Interviewer: The target is a DUF177 domain-containing protein from a Chloroflexota bacterium, possibly just one domain of it, and the binder is a nanobody.

The target sequence is: MLFNVSALLTGSVGDEIRFHFAHETLQNGGLSFREVEARGRLMRTDRTVFADVKVNAEFDAECSRCLNDIVASLSLDFAEEFRPHNVDLMTSHRDWFEEHGTDDKDEALTIDPTNVLDISTALWQGLTAAMPMNPLCNSECKGILPEATLT

The starting nanobody is: QVQLVESGGGLVQAGDSLRVSCAGSGFTFSKYDMGWFRQAPGKEREFVASIYSDGYTFYADSVRGRFTISRDNAESMMYLQMNSLKPEDTAVYYCAAEEDDGFGIGPNSTNAYWGQGTQVTVSS

Predicted starting complex, target first:
């Protein structure tokens, strides 16, 4: 899910791009989300672009009690700032670092030097982090019954 | 109370056109984002088209260029003009509305109001 943000970056604070993606796939390694819906906006902030996105996705899982294969659903409210790759501008360089800092995941939140913003990696990371640890086929799953007690 | 009533569904042949309508009441229509969703038997509800309170529109790829969403805030009506209909367009079509929060409306909106649906059937 790619955006050319050149006009947004050269425009005014509060300018926005609205979007609605549906039926997308997000995959990294063996983990895949399908039927991804991502809707919301990119908004020009001071020197960055703020992404405010509602995400819905499906993933294949195994019920943690009965071990049946299931399709599970996930919703995520994603809100992150994307920063230009080269933030060393004459103005506000020190203010940017003091206010926001840097961390190991900043690359997924970086606008490339050609002014392309890709939300795909950041959404995949957010969805992965939000996955339930113990998915169930239903809230009342009783698990695998011992064979000797089945009748 | 908030009510949404769909109308205009029916049986048509492939290649035909059909217009479905949604009448809204019990809310300030111009402050709401609205959309059309559809559900075929045995499938999940899917997004068709949306229209923001200020008139911005979005379409699913499967209907873009064939379907046109519109609204008439003075009459509290939303419309979906469906052209070049295909058998895969057969579904129950639902009108939905949600107070404008900057995100538009989607199939999993928890604060959305939903109509009862109107059946559209496209025979080959």
């Amino acid at each position: 899910m790619l955006f050319n943000v050149s006009a947004l970056l050269t425009g005014s604070v509060g300018d926005e791009i609205r979007f609605h993606f549906a039926h997308e796939t997000l995959q990294n390694g063996g983990l895949s989300f399908r039927e991804v819906e991502a809707r919301g906006r990119l908004m020009r902030t001071d020197r960055t672009v703020f992404a405010d996105v509602k995400v819905n996705a499906e993933f294949d899982a195994e019920c943690s009690r009965c071990l049946n294969d299931i399709v599970a659903s996930l919703s995520l409210d994603f809100a992150e700032e994307f920063r230009p790759h080269n933030v060393d501008l004459m103005t506000s360089h020190r203010d940017w670092f003091e206010e926001h800092g840097t961390d190991d995941k900043d690359e997924a939140l970086t606008i490339d030097p050609t002014n392309v913003l890709d939300i795909s990696t950041a959404l995949w990371q957010g969805l992965t982090a939000a996955m339930p640890m113990n998915p169930l086929c239903n809230s009342e799953c009783k698990g695998i019954l011992p064979e000797a007690t089945l009748t | 109370q908030v009510q949404l009533v769909e109308s205009g569904g029916g049986l048509v042949q492939a290649g035909d056109s059909l217009r479905v309508s949604c009448a809204g009441s019990g809310f300030t229509f111009s402050k709401y984002d609205m959309g059309w969703f559809r559900q075929a038997p045995g499938k999940e509800r899917e997004f068709v088209a949306s229209i923001y309170s200020d008139g911005y529109t979005f379409y699913a790829d499967s209907v873009r260029g064939r379907f046109t969403i519109s609204r008439d805030n003075a009459e509290s009506m939303m419309y979906l003009q469906m052209n070049s209909l295909k058998p895969e367009d057969t579904a129950v079509y639902y009108c939905a509305a949600e107070e404008d929060d900057g995100f538009g409306i989607g199939p999993n909106s928890t604060n959305a109001y939903w109509g009862q649906g109107t059946q559209v059937t496209v025979s080959s």

Where do they meet?

Designer: Mostly on target strands, where R18, F19 and H20 lie near charged residues such as E37, R39, D52 and K54. The nanobody approaches with CDR2, CDR3 and some framework. Numbering is sequential along each chain and follows no antibody scheme. Every structure and outcome here is computed, with nothing measured in a lab.

Interviewer: The first round puts D54->L in the binder's CDR2. Is it expected to keep, gain or lose binding?

Designer: It is predicted to lose a great deal. D54 forms a salt bridge with target R18, and with leucine the complex has no reliable pose. Leucine cannot balance an arginine's charge, so I infer that the pairing matters. The starting design remains the incumbent, the best so far, on which each substitution is made.

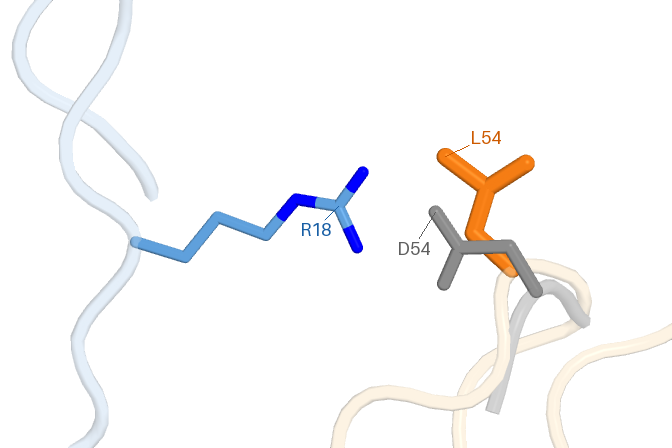
D54->L is laid onto the earlier pose beside target R18, with the old side chain gray, the new one orange and the target blue. Only one of the repeated predictions is pictured each time, with dashes for its possible hydrogen bonds; a bond that most other predictions lack is treated as absent in the text.

Interviewer: Is it true, as my colleague thinks, that Y52->D in CDR2 binds more poorly than the incumbent?

Designer: Yes, far more poorly, by prediction. Y52 rests against target R18, while the aspartate variant cannot be placed with confidence. An acid near arginine sounds attractive, but this short side chain probably cannot replace the ring's broad surface.

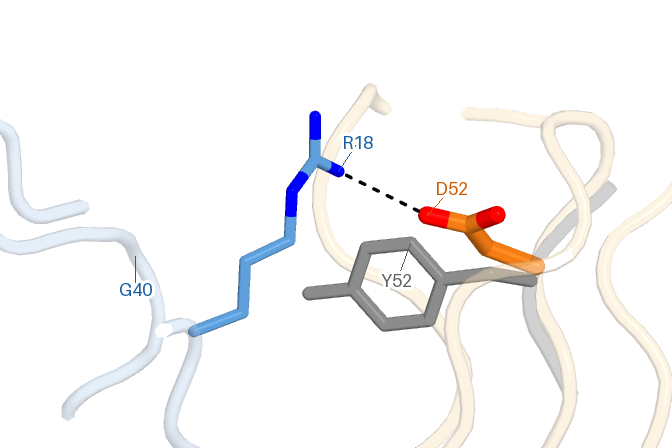
Y52->D is shown with target R18 and G40.

Interviewer: Is Y56->A, also in CDR2, bad news for binding?

Designer: Yes, predicted binding suffers. Y56 also lies against target R18, and the pose becomes uncertain once it is cut back to a methyl group. Alanine presumably leaves that side of the arginine uncovered.

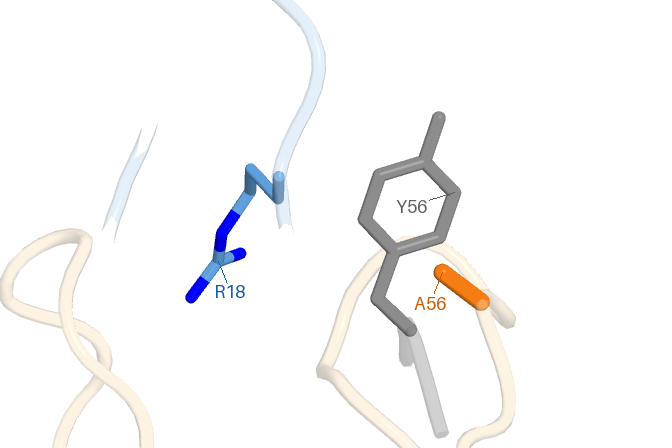
Y56->A is shown beside target R18.

Interviewer: Moving to CDR3, should I expect I105->Q to keep, gain or lose binding?

Designer: Expect a large loss. I105 only grazes target H20 and R39, yet glutamine leaves no dependable pose. Such light contacts don't explain the result. Perhaps the hydrophobic side chain helps hold CDR3 in shape.

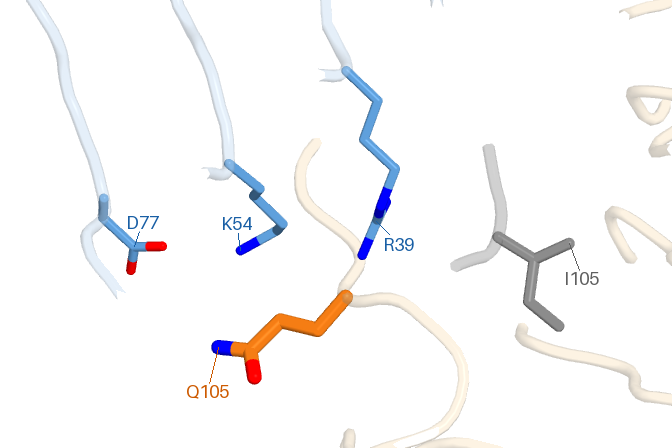
I105->Q is laid onto the earlier pose with target R39, K54 and D77.

Interviewer: My colleague suspects that G106->D in CDR3 weakens binding. Do the predictions agree?

Designer: Yes, it comes out weaker. G106 just brushes target E37 and R39. Aspartate presses against target R39, makes a salt bridge with it and hydrogen-bonds to target N56, while binder G102 gains a backbone hydrogen bond to target R18. But the new acid sits near the negative target E37, and binder N108 stops packing against target N56. Repulsion or lost backbone freedom may outweigh the additions.

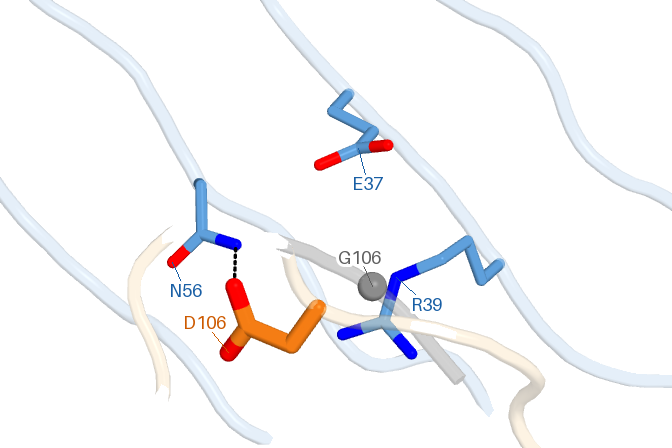
G106->D is shown with target E37, R39 and N56.

Interviewer: Frankly, is Y56->M in CDR2 bad news?

Designer: Yes, modelled binding drops. The ring that lies against target R18 is gone, and the variant has no trustworthy placement. Methionine offers hydrophobic bulk, but a flexible chain seems a poor stand-in for a flat ring.

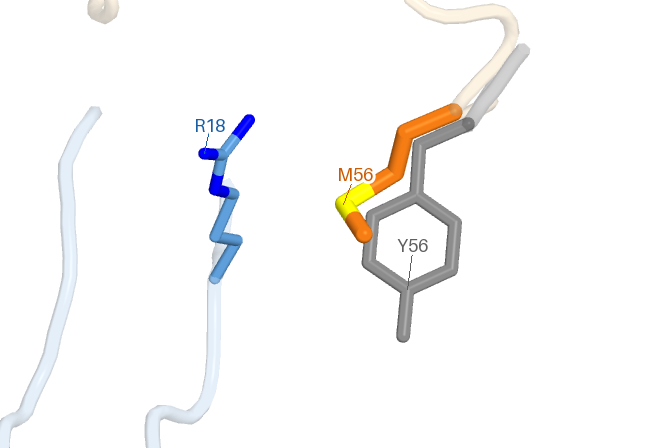
Y56->M is shown beside target R18.

Interviewer: Which way is binding expected to go with G106->Y in CDR3?

Designer: Sharply down. Glycine's faint contact with target E37 and R39 gives way to an uncertain pose. Glycine fits tight spaces and permits unusual backbone angles, and tyrosine may forfeit either advantage.

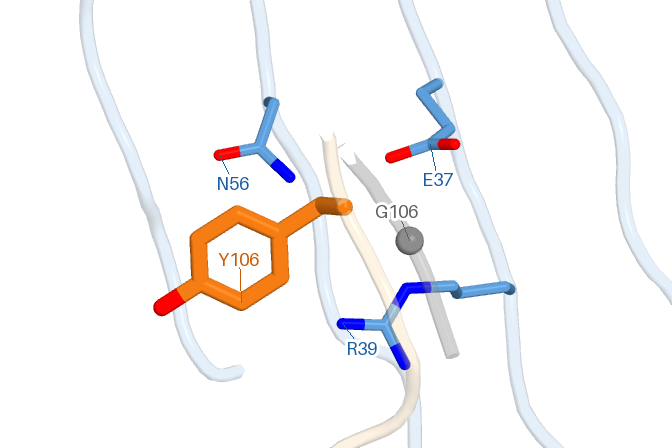
G106->Y is laid onto the earlier pose with target E37, R39 and N56.

Interviewer: Is G106->P a poorer binder than the incumbent, as my colleague believes?

Designer: Yes, much poorer in the prediction. Where glycine skims target E37 and R39, proline yields no convincing complex. Its ring restricts the backbone and removes an amide hydrogen, which could prevent the turn this loop needs.

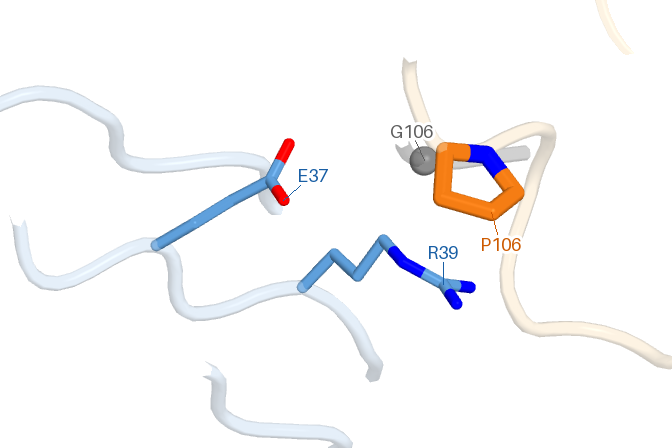
G106->P is shown with target E37 and R39.

Interviewer: Is F58->I in CDR2 bad news for binding?

Designer: No, good news: predicted binding rises greatly, and this becomes the incumbent. F58 lies against target R18, F19 and H20, and isoleucine keeps the first two. Binder F103 also loses its packing with target G40, and binder N108 loses both packing and a hydrogen bond with target N56. Those losses don't explain a gain. My guess is that a smaller side chain lets the nanobody settle more comfortably on the strand.

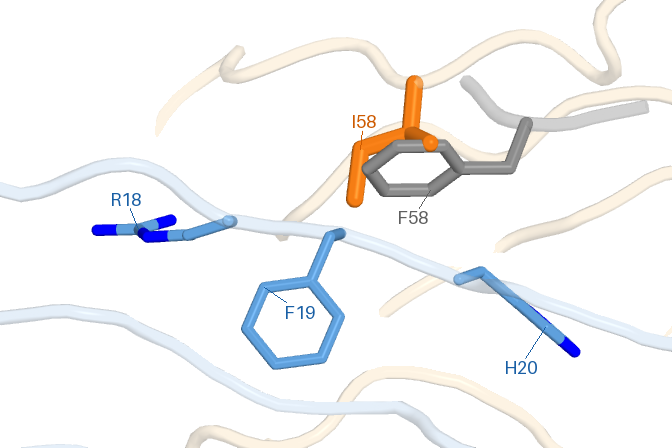
F58->I is shown with target R18, F19 and H20.

Interviewer: On that incumbent, is I58->T expected to keep, gain or lose binding?

Designer: It is expected to gain, so threonine is carried forward. Like isoleucine, it contacts target R18 and F19. In the binder's framework, E46 gains a hydrogen bond to target H23, although D61 comes near the like charge of target E24. Threonine keeps isoleucine's branching next to the backbone but is smaller and more polar, which may allow a slightly different seating.

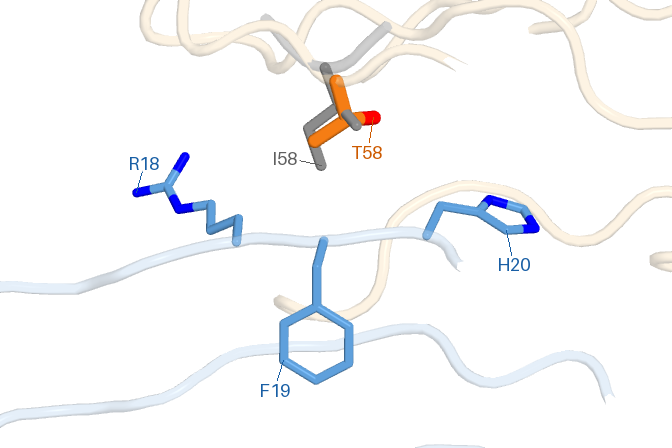
I58->T is shown with target R18, F19 and H20.

Interviewer: My colleague thinks I105->D in CDR3 binds more poorly than this T58 incumbent. Is that so?

Designer: Yes, the computed loss is large. Isoleucine again only skims target H20 and R39, and with aspartate the pose is unreliable, despite the nearby arginine. Together with glutamine, this suggests that the position needs hydrophobic character, possibly for the loop's own structure.

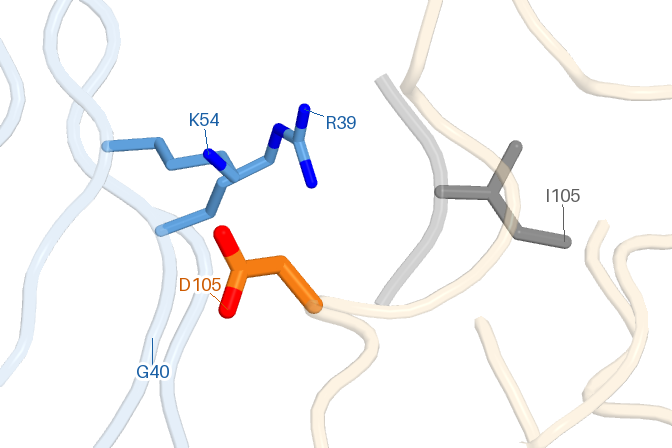
I105->D is laid onto the earlier pose with target R39, G40 and K54.

Interviewer: Does Y52->K in CDR2 spell trouble?

Designer: Yes, predicted binding suffers badly. The tyrosine's packing against target R18 is lost, and no credible pose emerges. Lysine lacks the flat face and would bring a positive charge toward the arginine, so both shape and charge may count against it.

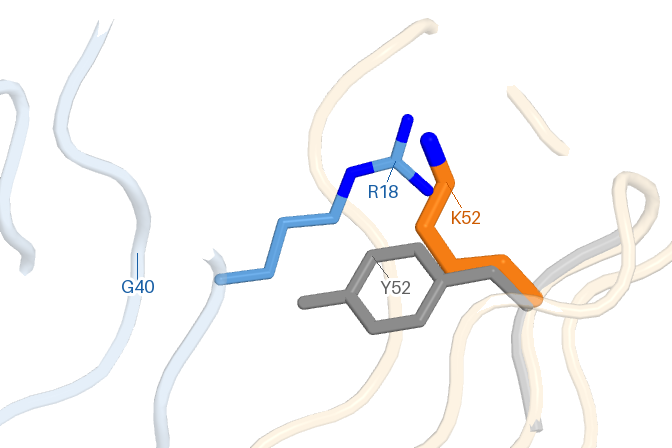
Y52->K is laid onto the earlier pose with target R18 and G40.

Interviewer: And with Y52->I, is binding likely to hold, rise or fall?

Designer: It is predicted to fall steeply. Isoleucine is uncharged, yet it too leaves the complex uncertain when it replaces the ring against target R18. With acidic, basic and aliphatic replacements all faring badly, the likeliest common cause is loss of the tyrosine's shape.

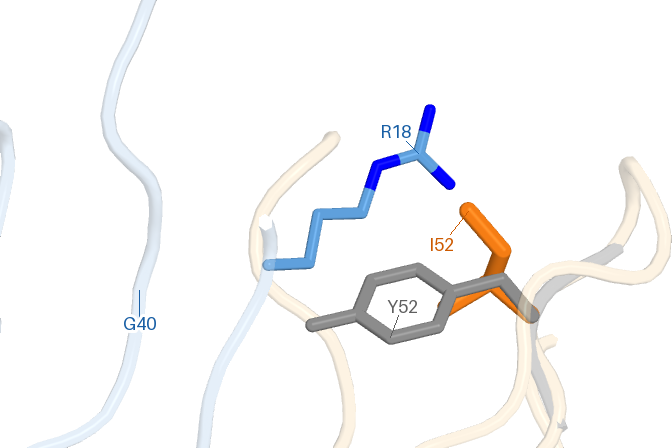
Y52->I is laid onto the earlier pose with target R18 and G40.

Interviewer: My colleague expects weaker binding from G102->L in CDR3. Do you?

Designer: Yes, far weaker as modelled. G102 makes only glancing contact with target G40 and R41. Leucine packs against that arginine, but neighbouring binder F103 loses its backbone hydrogen bond to target R39. The added side chain may pull the loop out of line with the strand.

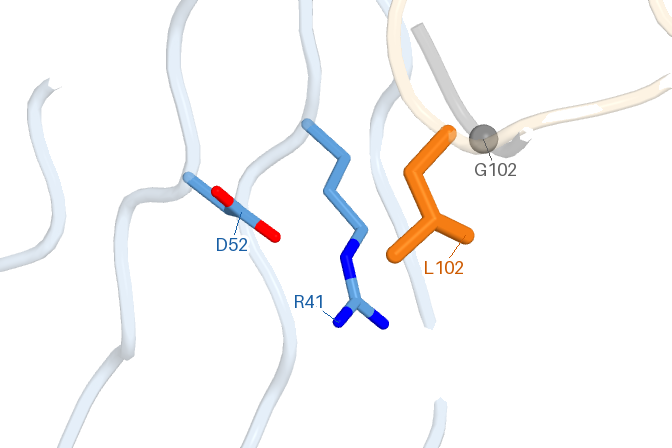
G102->L is shown with target R41 and D52.

Interviewer: Is F103->Y in CDR3 bad news?

Designer: No, it's neutral news: predicted binding is about the same, and the incumbent stays. Phenylalanine lies across target D52, V53 and K54. Tyrosine keeps the backbone hydrogen bond to target R39 and the packing with D52 and K54, adding a hydrogen bond to D52 while giving up V53. The gain and loss appear to cancel.

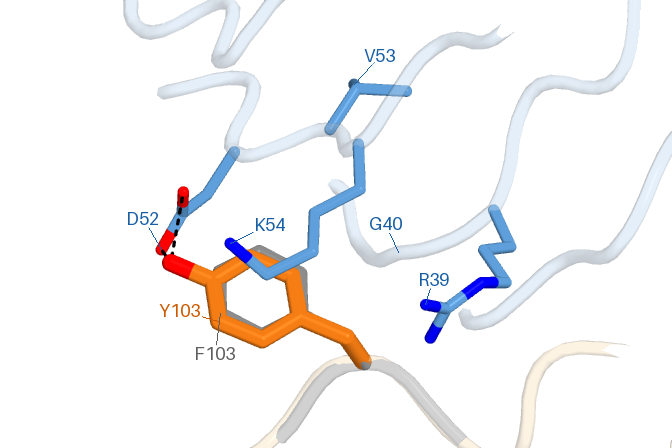
F103->Y is shown with target R39, G40, D52, V53 and K54.

Interviewer: This round revisits Y56->M, now with T58 in place. Should it keep, gain or lose binding?

Designer: It is again predicted to lose. In this incumbent, Y56 rests against target I17 and R18 and hydrogen-bonds to the backbone of R18. Methionine retains only the packing with that arginine, which suggests that both the ring and its hydroxyl are useful.

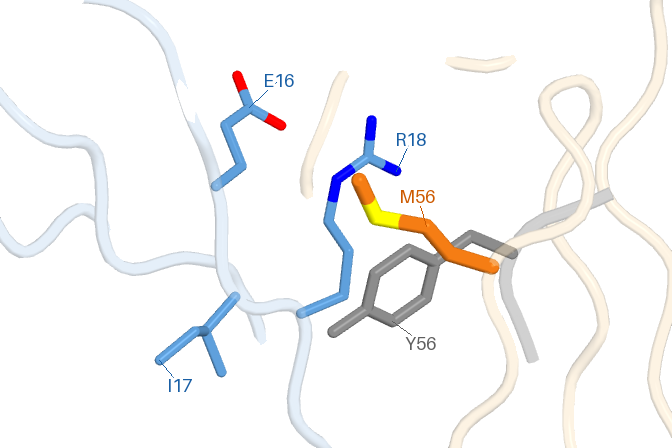
Y56->M is shown with target E16, I17 and R18.

Interviewer: Is it true, as my colleague says, that G106->W in CDR3 binds more poorly?

Designer: Yes, far more poorly, the prediction says. Glycine here just grazes target R39, whereas tryptophan spreads over target E37, R39, K54, V55 and N56. Binder F103 regains packing with target G40, and binder I105 gains a backbone hydrogen bond to target H20. The added contacts don't account for the drop. As with the other replacements here, I suspect the loop's preferred shape depends on glycine.

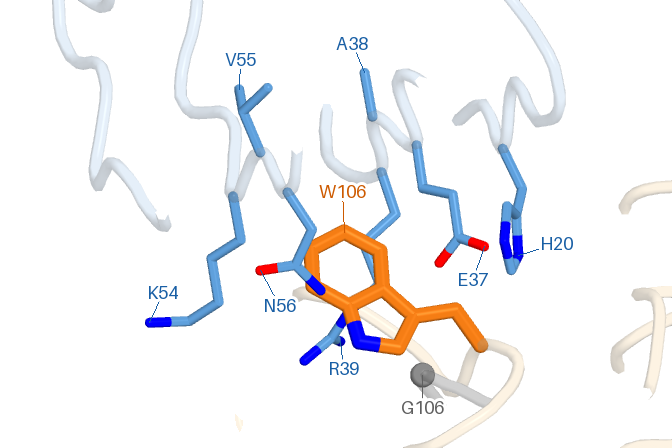
G106->W is shown with target residues including H20, E37, R39, K54, V55 and N56.

Interviewer: Which design comes out best overall?

Designer: The one whose only change from the start is F58->T, reached by way of isoleucine. Its predicted binding is far better than the starting design's, and its interface is modelled with confidence.

Its sequence is: QVQLVESGGGLVQAGDSLRVSCAGSGFTFSKYDMGWFRQAPGKEREFVASIYSDGYTTYADSVRGRFTISRDNAESMMYLQMNSLKPEDTAVYYCAAEEDDGFGIGPNSTNAYWGQGTQVTVSS

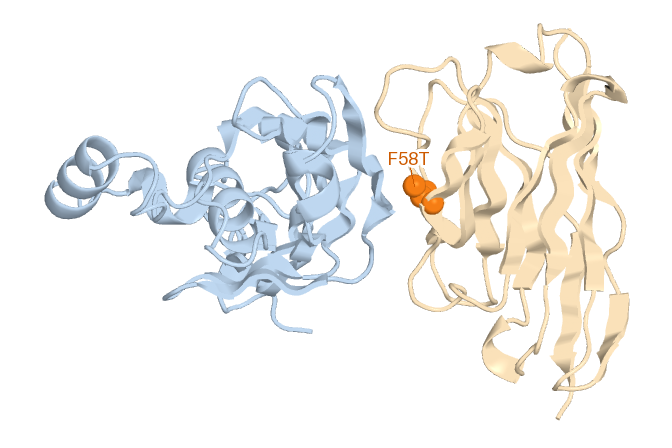
The whole final complex is shown with the target pale blue, the binder pale orange and the F58->T side chain as orange spheres.

Interviewer: So what does this target want from a binder?

Designer: The predictions favor a CDR2 that surrounds target R18, with tyrosines at binder positions 52 and 56 for packing and aspartate at 54 for the salt bridge. At 58 they favor a compact, branched side chain against target R18 and F19, with threonine ahead of isoleucine and both well ahead of phenylalanine.

In CDR3, the favored design hydrogen-bonds to target R39 through the backbones of F103 and G104. Phenylalanine and tyrosine serve about equally at 103, over target D52 and K54. Binder P107 against target E37, F47 against target H20 and E46 bonded to target H23 round out the interface, though no substitution tests them.

The predictions argue against removing the CDR2 tyrosines or the acid at 54, putting polar residues in place of I105, or replacing the glycines at 102 and 106. Those last three positions make little contact with the target, yet every replacement tried there lowers predicted binding, even when it adds contacts.